Engineer: The target is the bacterial addiction module toxin RelE: MKAWGVQIGQSAARKLRKLDPQITRELLLYVQGVADSGNPRSKGKPLEGDMAGLWRYRVRDWRVIVLIEDHIITITVIDVGHRSEIYRK

The starting binder is a nanobody, numbered sequentially along its chain: QVQLQESGGGLVQPGGSLRLSCAASGSISDINSMGWYRQAPGKQRELVAAITNGGRTNYADSVKGRFTISRDNAKNTVYLQMNSLKPEDTAVYYCTARLLYRPRDYWGQGTQVTVSS

Folding the sequences together gives this model.
Amino acid sequence: MKAWGVQIGQSAARKLRKLDPQITRELLLYVQGVADSGNPRSKGKPLEGDMAGLWRYRVRDWRVIVLIEDHIITITVIDVGHRSEIYRK
Amino acid sequence: QVQLQESGGGLVQPGGSLRLSCAASGSISDINSMGWYRQAPGKQRELVAAITNGGRTNYADSVKGRFTISRDNAKNTVYLQMNSLKPEDTAVYYCTARLLYRPRDYWGQGTQVTVSS
């Protein structure tokens, strides 16, 4: 059985480094937990409009935007943000 | 836009080796993963190997231990080293690139690999 992996995009990494470390740890543990479940779409919702093709997880007041690639069993974290900012538009 | 140019296909005897290359050009900064699929006559296209920009790899069970995918980020090129080739590996091999968004998958034109005595 192949295990899903998580990688962090450069933009997301930059934002994560600026967050409270406890928040960063919580967000990354959440995504790793979804990966470990074997079904990255068991939680969260697909995005629409300009972000169609991406997936979103919700962790308390935070959002994590990811690309799910089934063919390589990888979740890539593309962006993170507080819900009042990341969904403002 | 991304353009993919494959090379390295050909005719080889069983037990032989080939190295396929796929050079990406254009708007390549958005590529998140690249890989190889193959399609034999009368069969469905299947994944052979893939690699992310972070170095994660995945291989079809039928090629594990014989094929190796690698990436040269400086040249924006991925390689498929194919060793211990078998007649069952005969197919058209396609390079692919996956961008951040569906449906921004790009495909090369394909290169023929034929393994025959």
């Amino acid at each position: 059985m192949k295990a899903w992996g998580v990688q962090i995009g450069q933009s997301a990494a930059r934002k994560l480094r600026k967050l409270d470390p406890q928040i960063t740890r919580e967000l990354l543990l959440y995504v790793q937990g979804v990966a470990d479940s074997g079904n990255p779409r068991s939680k969260g919702k697909p995005l629409e409009g300009d972000m169609a093709g991406l997936w979103r997880y919700r962790v308390r007041d935070w959002r994590v935007i990811v690309l799910i690639e089934d063919h390589i069993i990888t979740i890539t974290v593309i962006d993170v943000g507080h819900r009042s900012e990341i969904y403002r538009k | 836009q991304v353009q993919l140019q494959e090379s390295g296909g050909g005719l080889v005897q069983p037990g032989g080796s080939l190295r396929l290359s796929c050079a990406a050009s254009g708007s390549i900064s958005d590529i998140n993963s690249m890989g190889w699929y193959r399609q034999a006559p009368g069969k469905q296209r299947e994944l052979v190997a893939a690699i992310t920009n972070g170095g994660r790899t995945n291989y079809a069970d039928s090629v594990k231990g014989r094929f190796t995918i690698s990436r040269d980020n400086a040249k924006n090129t991925v390689y498929l080293q194919m060793n211990s080739l078998k007649p069952e590996d005969t197919a058209v091999y396609y390079c692919t690139a996956r961008l951040l968004y569906r449906p921004r998958d790009y495909w090369g034109q394909g290169t023929q690999v034929t393994v025959s005595s």

Where does it sit?

Analyst: Every structure and binding outcome here is computed, not measured. The nanobody covers target strand residues Gln7, Leu67, Glu69, Thr74, Thr76 and Ile78, and the loop bearing His71 and Ile72. Its CDR1 lies by target Glu69, CDR2 by Gln7 and Ile72, and CDR3 reaches toward Ile78.

Engineer: The first round is p.Ser33Asn. This CDR1 serine hydrogen-bonds to target Glu69. What is the expected effect on binding?

Analyst: It is expected to diminish binding, and no reliable pose emerges. Asparagine can donate a hydrogen bond too, but may be too long for this spot. The starting design stays.

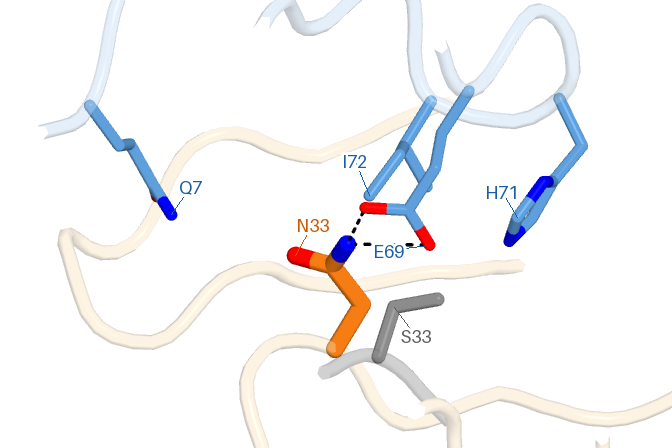
Binder p.Ser33Asn near target Glu69, His71 and Ile72, with the old side chain gray, the new one orange and target residues blue. Here and below, any dashes link polar atoms that lie close in one sampled model; only those that persist from model to model count as bonds in the text.

Engineer: Next is p.Asn32Trp + p.Tyr101Thr. Binder Asn32 rests on target Leu67 and Thr76 and hydrogen-bonds to Glu69 and Thr76; Tyr101, in CDR3, grazes target Leu54. Where does this variant stand?

Analyst: Behind the start in predicted binding, with its placement uncertain. Tryptophan probably cannot reproduce the small amide's hydrogen bonds, though either mutation could be responsible.

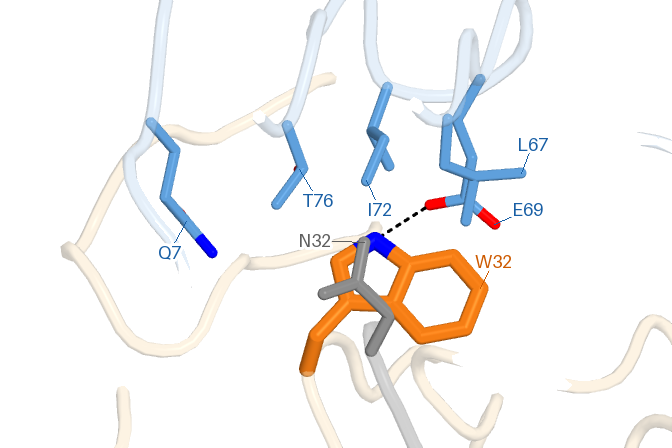
Binder p.Asn32Trp near target Leu67, Glu69 and Thr76.

Engineer: Take p.Arg56Lys + p.Asn58Gln, in CDR2. Arg56 lies against target Gly5 and Thr74, hydrogen-bonding to Thr74 and the Ile73 backbone. Asn58 touches target Ile72 and bonds to Lys2 and the His71 backbone. Would the hold loosen?

Analyst: Yes, it is predicted to loosen, and the pose is unresolved. Lysine lacks arginine's flat, multi-donor head and glutamine moves the amide outward, so either might spoil bonds to the target's backbone.

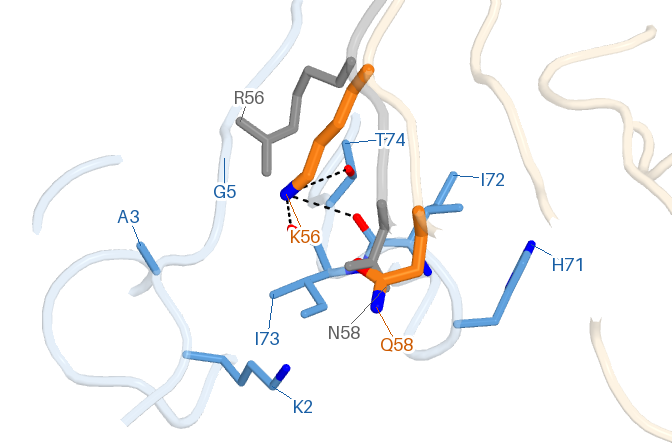
Binder p.Arg56Lys + p.Asn58Gln near target Gly5, His71, Ile73 and Thr74.

Engineer: Would p.Ser33His, replacing the hydroxyl that bonds to target Glu69, be a step backward?

Analyst: Yes, predicted binding worsens, with no dependable pose. A ring may not fit where the short serine reaches the carboxylate.

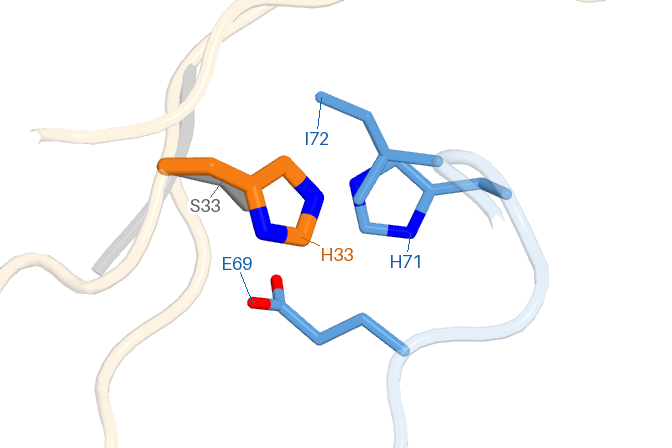
Binder p.Ser33His, overlaid on the earlier pose, near target Glu69, His71 and Ile72.

Engineer: What is expected from p.Asn32His alone, at the amide linking target Glu69 and Thr76?

Analyst: Diminished binding is expected, and the complex is poorly defined. Histidine is polar too, so the position seems to depend on asparagine's particular size and bonding geometry.

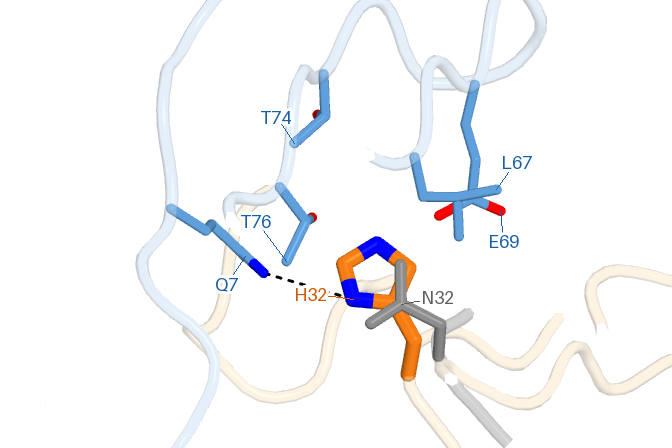
Binder p.Asn32His near target Leu67, Glu69 and Thr76.

Engineer: In p.Gly54Asp + p.Arg98Ser, the CDR2 glycine only brushes target Gln7, while the CDR3 arginine leans on target Glu69 and His71. How does it compare?

Analyst: It falls behind the start in the predictions, without a trustworthy pose. Removing a positive charge beside target Glu69 is a plausible cost, but the new aspartate may contribute.

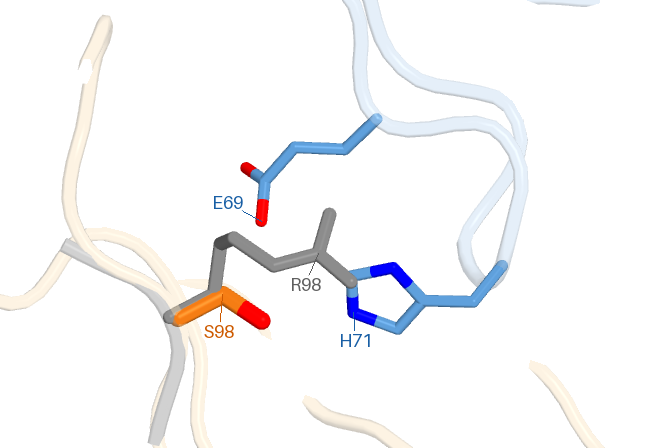
Binder p.Arg98Ser, overlaid on the earlier pose, near target Glu69 and His71.

Engineer: Then p.Asn32Ser + p.Thr52Phe. Asn32 bonds to target Glu69 and Thr76; Thr52, in CDR2, nestles among target Gln7, Ile72 and Thr74 and bonds to Gln7. Does the grip slacken?

Analyst: Yes, the modelled grip slackens, and no clear placement results. Serine may fall short of asparagine's partners, while phenylalanine brings bulk and no hydroxyl. Their effects cannot be separated.

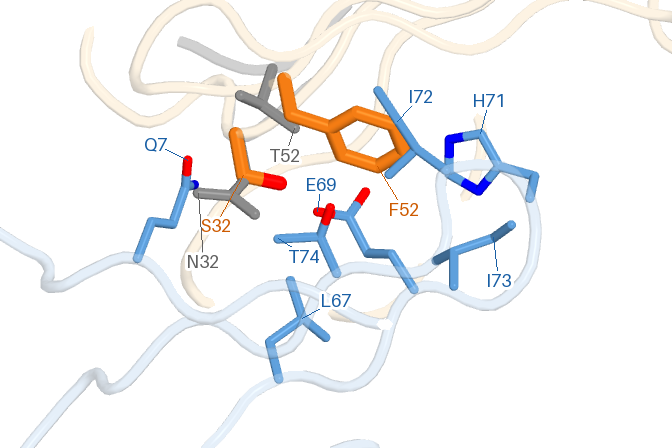
Binder p.Asn32Ser + p.Thr52Phe, overlaid on the earlier pose, near target Gln7, Glu69, Ile72 and Thr74.

Engineer: Is p.Gly54Asn + p.Leu99Ile a step backward? Gly54 skims target Gln7, and Leu99, in CDR3, skims target Leu67.

Analyst: No, in predicted binding it is more like standing still. Binder Asn54 now rests on target Gln7, while Ile99 remains marginal. Both positions seem peripheral enough to accept these changes, and neither is kept.

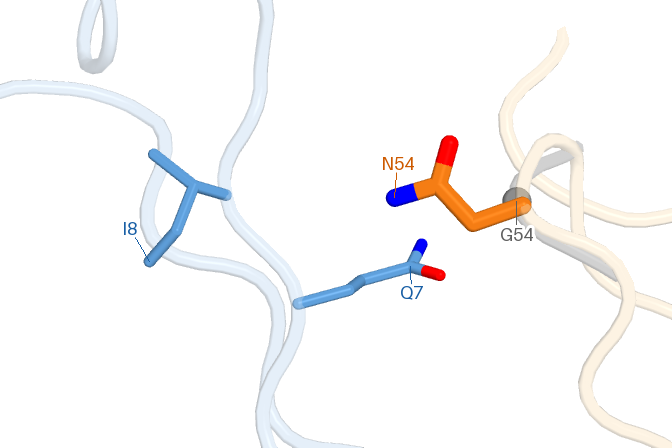
Binder p.Gly54Asn near target Gln7 and Ile8.

Engineer: What should p.Leu99Phe + p.Arg102Lys do? Leu99 hardly meets target Leu67, and Arg102, also in CDR3, has no lasting contact.

Analyst: It is expected to have essentially no effect. Neither new side chain engages further, which may be why. Binder framework residue Leu47 picks up contact with target His71, but the start remains the reference.

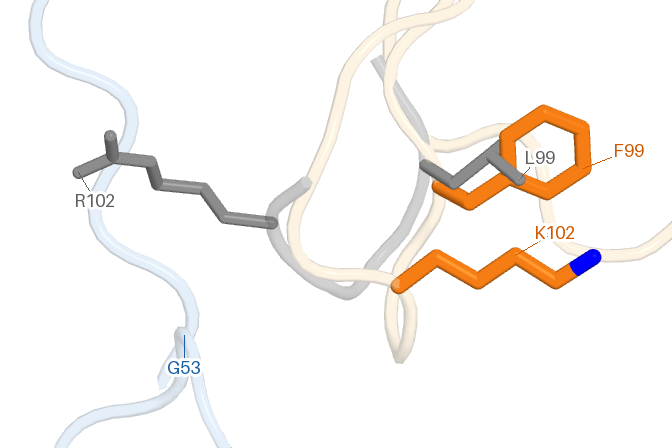
Binder p.Leu99Phe + p.Arg102Lys, with target Gly53.

Engineer: Where does p.Thr57Asn stand? This CDR2 threonine only grazes target Ile72.

Analyst: Ahead of the start in predicted binding, so it becomes the best design so far. Asn57 still only grazes target Ile72. Binder Leu47 meets target His71, but that also happens in the previous round without benefit, so the contacts leave the gain unexplained.

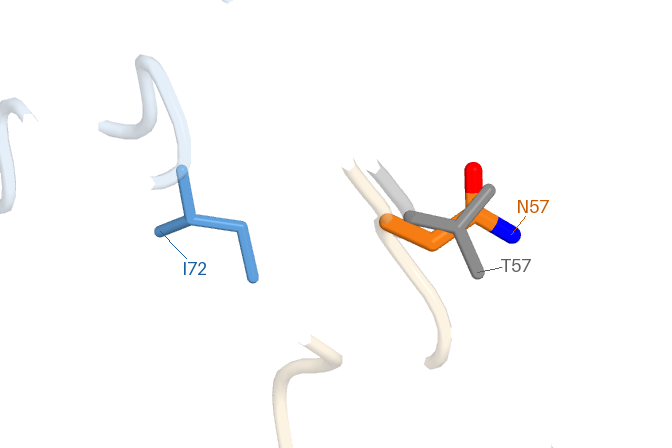
Binder p.Thr57Asn near target Ile72.

Engineer: On that new background, would p.Ser33Tyr, at the serine bonded to target Glu69, loosen the hold?

Analyst: Yes, it is predicted to loosen greatly, with no credible pose. Tyrosine keeps a hydroxyl but carries it on a long ring, probably overshooting the carboxylate and crowding the site.

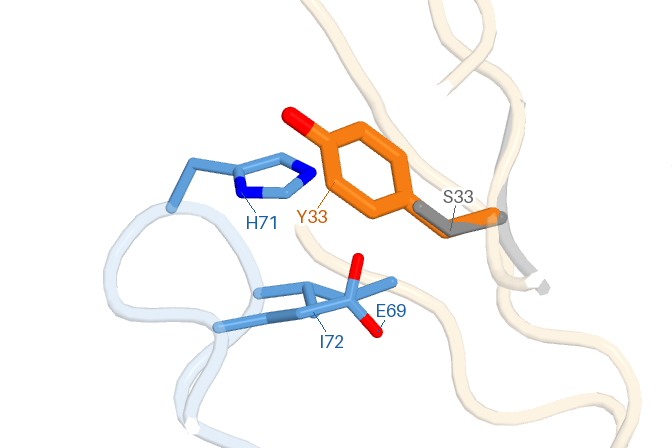
Binder p.Ser33Tyr, overlaid on the earlier pose, near target Glu69, His71 and Ile72.

Engineer: Would p.Arg56Pro be a step backward? The arginine spans target Gly5 and Thr74 and bonds to Thr74 and the Ile73 backbone.

Analyst: Yes, predicted binding worsens sharply, and the pose becomes uncertain. Proline has neither the reach nor the donors for those contacts, and may also distort CDR2.

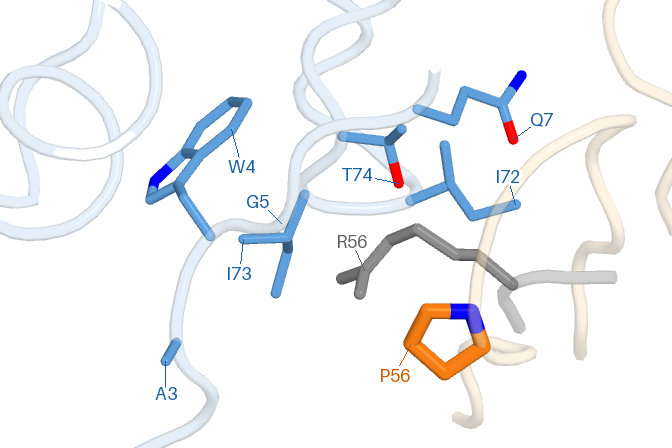
Binder p.Arg56Pro, overlaid on the earlier pose, near target Gly5, Ile73 and Thr74.

Engineer: What about p.Ser33Gln, again exchanging the hydroxyl paired with target Glu69?

Analyst: It is expected to diminish binding severely, with no settled placement. Even a flexible donor fares poorly. Every replacement tried here is larger than serine, which points to limited room.

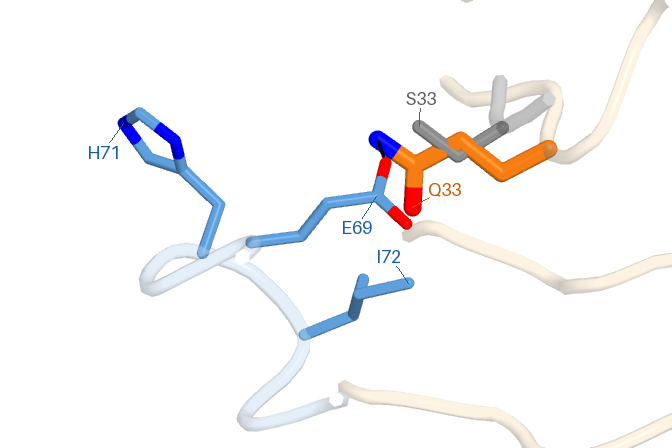
Binder p.Ser33Gln near target Glu69, His71 and Ile72.

Engineer: Next is p.Leu99Gly + p.Leu100Ile, in CDR3. Leu99 brushes target Leu67, and Leu100 presses on target Leu67 and Ile78. Where does that land?

Analyst: Far ahead of the best design so far in predicted binding, and both mutations carry forward. Gly99 stays marginal, and Ile100 keeps only the contact with target Ile78. Binder Asn32 and Asn53 lose hydrogen bonds to target Gln7, so these contacts do not explain the gain. Glycine's flexibility or isoleucine's branching might let the loop settle better, but neither is tested alone.

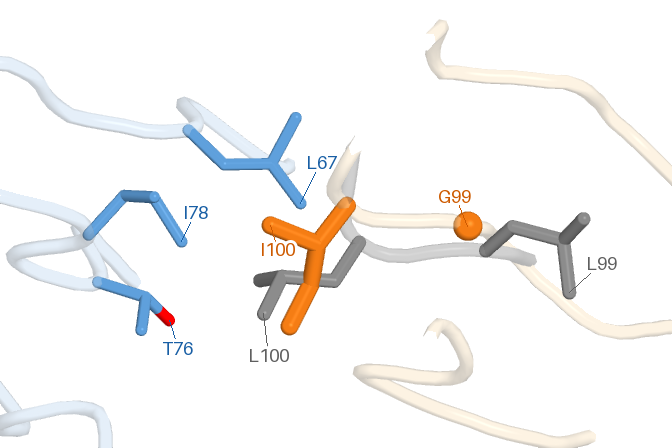
Binder p.Leu99Gly + p.Leu100Ile near target Leu67, Thr76 and Ile78.

Engineer: Would p.Asn53Ser + p.Asn58Arg weaken the hold? In CDR2, Asn53 now just skims target Gln7; Asn58 touches target Ile72 and bonds to the His71 backbone.

Analyst: Yes, the computed hold weakens, so the pair is dropped. Ser53 remains marginal. Arg58 keeps those contacts and adds target Ile73, but brings positive charge near target Lys2. Binder Ser33 gains a bond to target His71, while Leu47 loses its contact there and Asn57 its backbone bond to target Lys2. Repulsion may contribute, though it is not isolated.

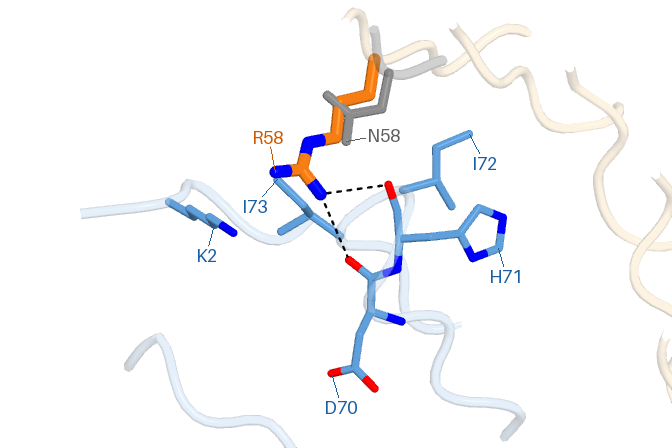
Binder p.Asn58Arg near target Lys2, His71, Ile72 and Ile73.

Engineer: Is p.Arg98Tyr + p.Pro103Ile a step backward? Arg98 now lies on target Leu67 and Glu69, and Pro103, in CDR3, on target Gly53, Leu54 and Leu67.

Analyst: Yes, a large one in predicted binding, with no convincing pose. The pair removes both a charge complementary to target Glu69 and a rigid ring covering nonpolar surface; either loss could matter.

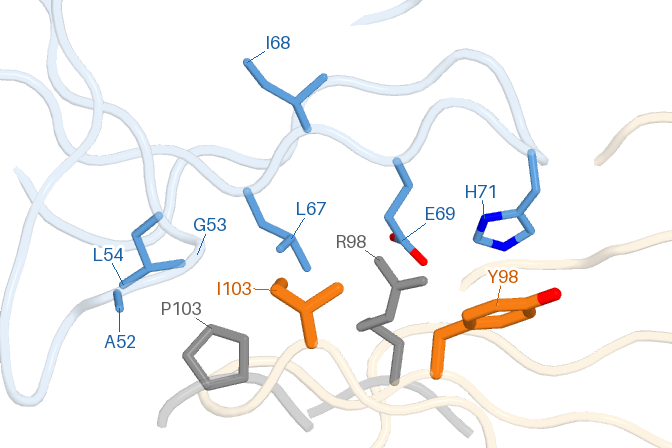
Binder p.Arg98Tyr + p.Pro103Ile near target Gly53, Leu54, Leu67 and Glu69.

Engineer: What effect is expected from p.Tyr101Trp? The tyrosine now makes only glancing contact with target Ile78.

Analyst: No appreciable effect is expected, and it is not kept. Trp101 reaches target Leu54, Ile78 and Arg88, yet added contact at this edge apparently buys little.

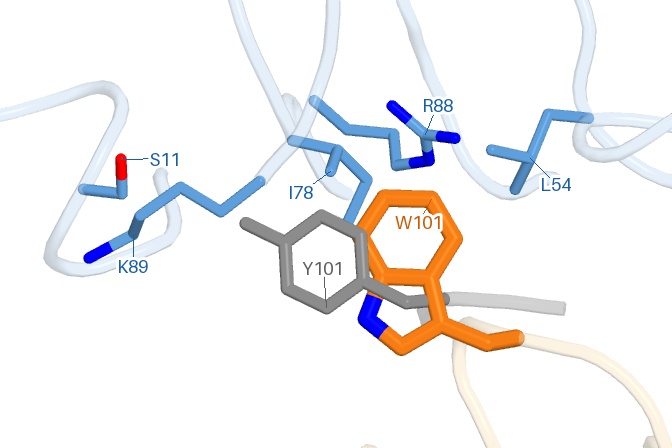
Binder p.Tyr101Trp near target Leu54, Ile78 and Arg88.

Engineer: How does p.Asn57His + p.Tyr101Pro compare? Asn57 now hydrogen-bonds to target Lys2, including through its own backbone, and Tyr101 grazes target Ile78.

Analyst: It comes out ahead of the best design so far in predicted binding, and both mutations stay. His57 gives up those bonds and merely brushes target Ile72, while Pro101 skims target Leu54 and Ile78. Binder Asn53 regains its bond to target Gln7. That bond or a stiffer CDR3 might help, but neither mutation can take the credit alone.

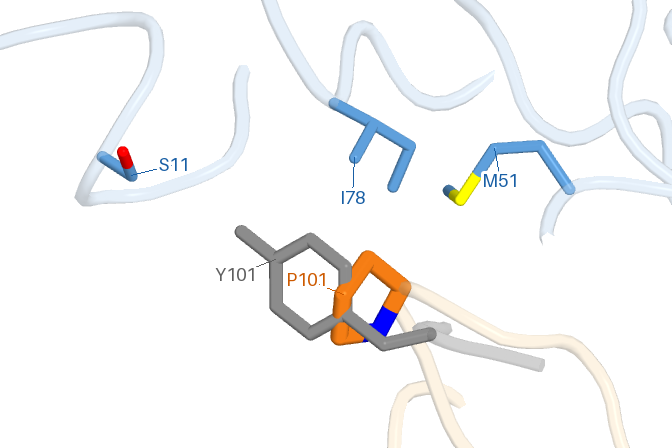
Binder p.Tyr101Pro near target Ser11, Met51 and Ile78.

Engineer: Would p.Ser33Gln + p.Ile51Ser loosen the hold? Ser33 still bonds to target Glu69, and Ile51, in CDR2, scarcely touches target Ile72.

Analyst: Yes, it is predicted to loosen drastically, leaving the pose undetermined. Glutamine alone is similarly damaging in an earlier round, so it may suffice here; the effect of Ser51 is unknown.

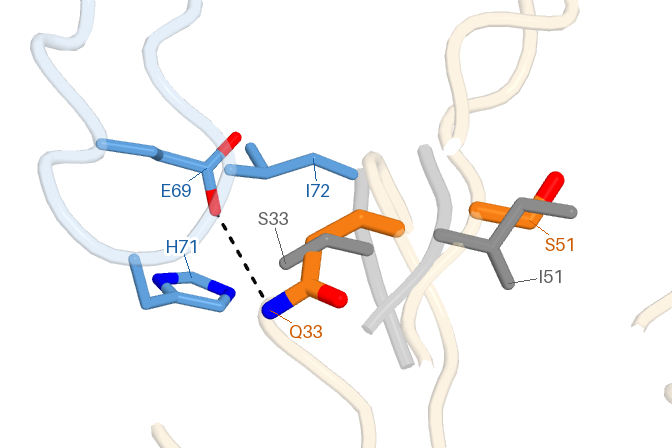
Binder p.Ser33Gln + p.Ile51Ser near target Glu69, His71 and Ile72.

Engineer: Which design is best overall?

Analyst: The one carrying p.Thr57His + p.Leu99Gly + p.Leu100Ile + p.Tyr101Pro, with a confidently modelled interface and far better predicted binding than the start. Its sequence is: QVQLQESGGGLVQPGGSLRLSCAASGSISDINSMGWYRQAPGKQRELVAAITNGGRHNYADSVKGRFTISRDNAKNTVYLQMNSLKPEDTAVYYCTARGIPRPRDYWGQGTQVTVSS

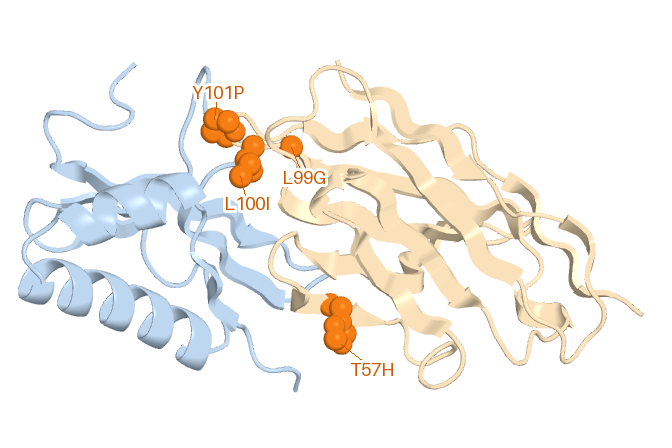
The whole final complex, with the target pale blue, the binder pale orange and side chains differing from the start as orange spheres.

Engineer: What does this target want from a binder?

Analyst: The predictions favor a closely fitted polar center. Target Glu69 takes hydrogen bonds from binder Asn32 and the small Ser33, plus a salt bridge from Arg98. In CDR2, Thr52 and Asn53 bond to target Gln7, while the long Arg56 and short Asn58 bond to the target backbone at Ile73 and His71.

Nonpolar contacts surround that center: binder Leu47 on target His71, Ala50 on Ile72, Ile100 on Ile78, and Pro103 on Gly53, Leu54 and Leu67. Binder Arg102 also bonds to the backbone of target Asp50.

The predicted gains come from changes at the margins, with glycine and isoleucine together at binder positions 99 and 100, and histidine and proline together at 57 and 101. Extra aromatic bulk at 99 or 101 shows no benefit. The predictions argue against enlarging Ser33 or replacing Asn32 or Arg56. Less certainly, since the evidence comes from paired mutations, they disfavor bulk at 52, removing the charge at 98, and placing positive charge near target Lys2.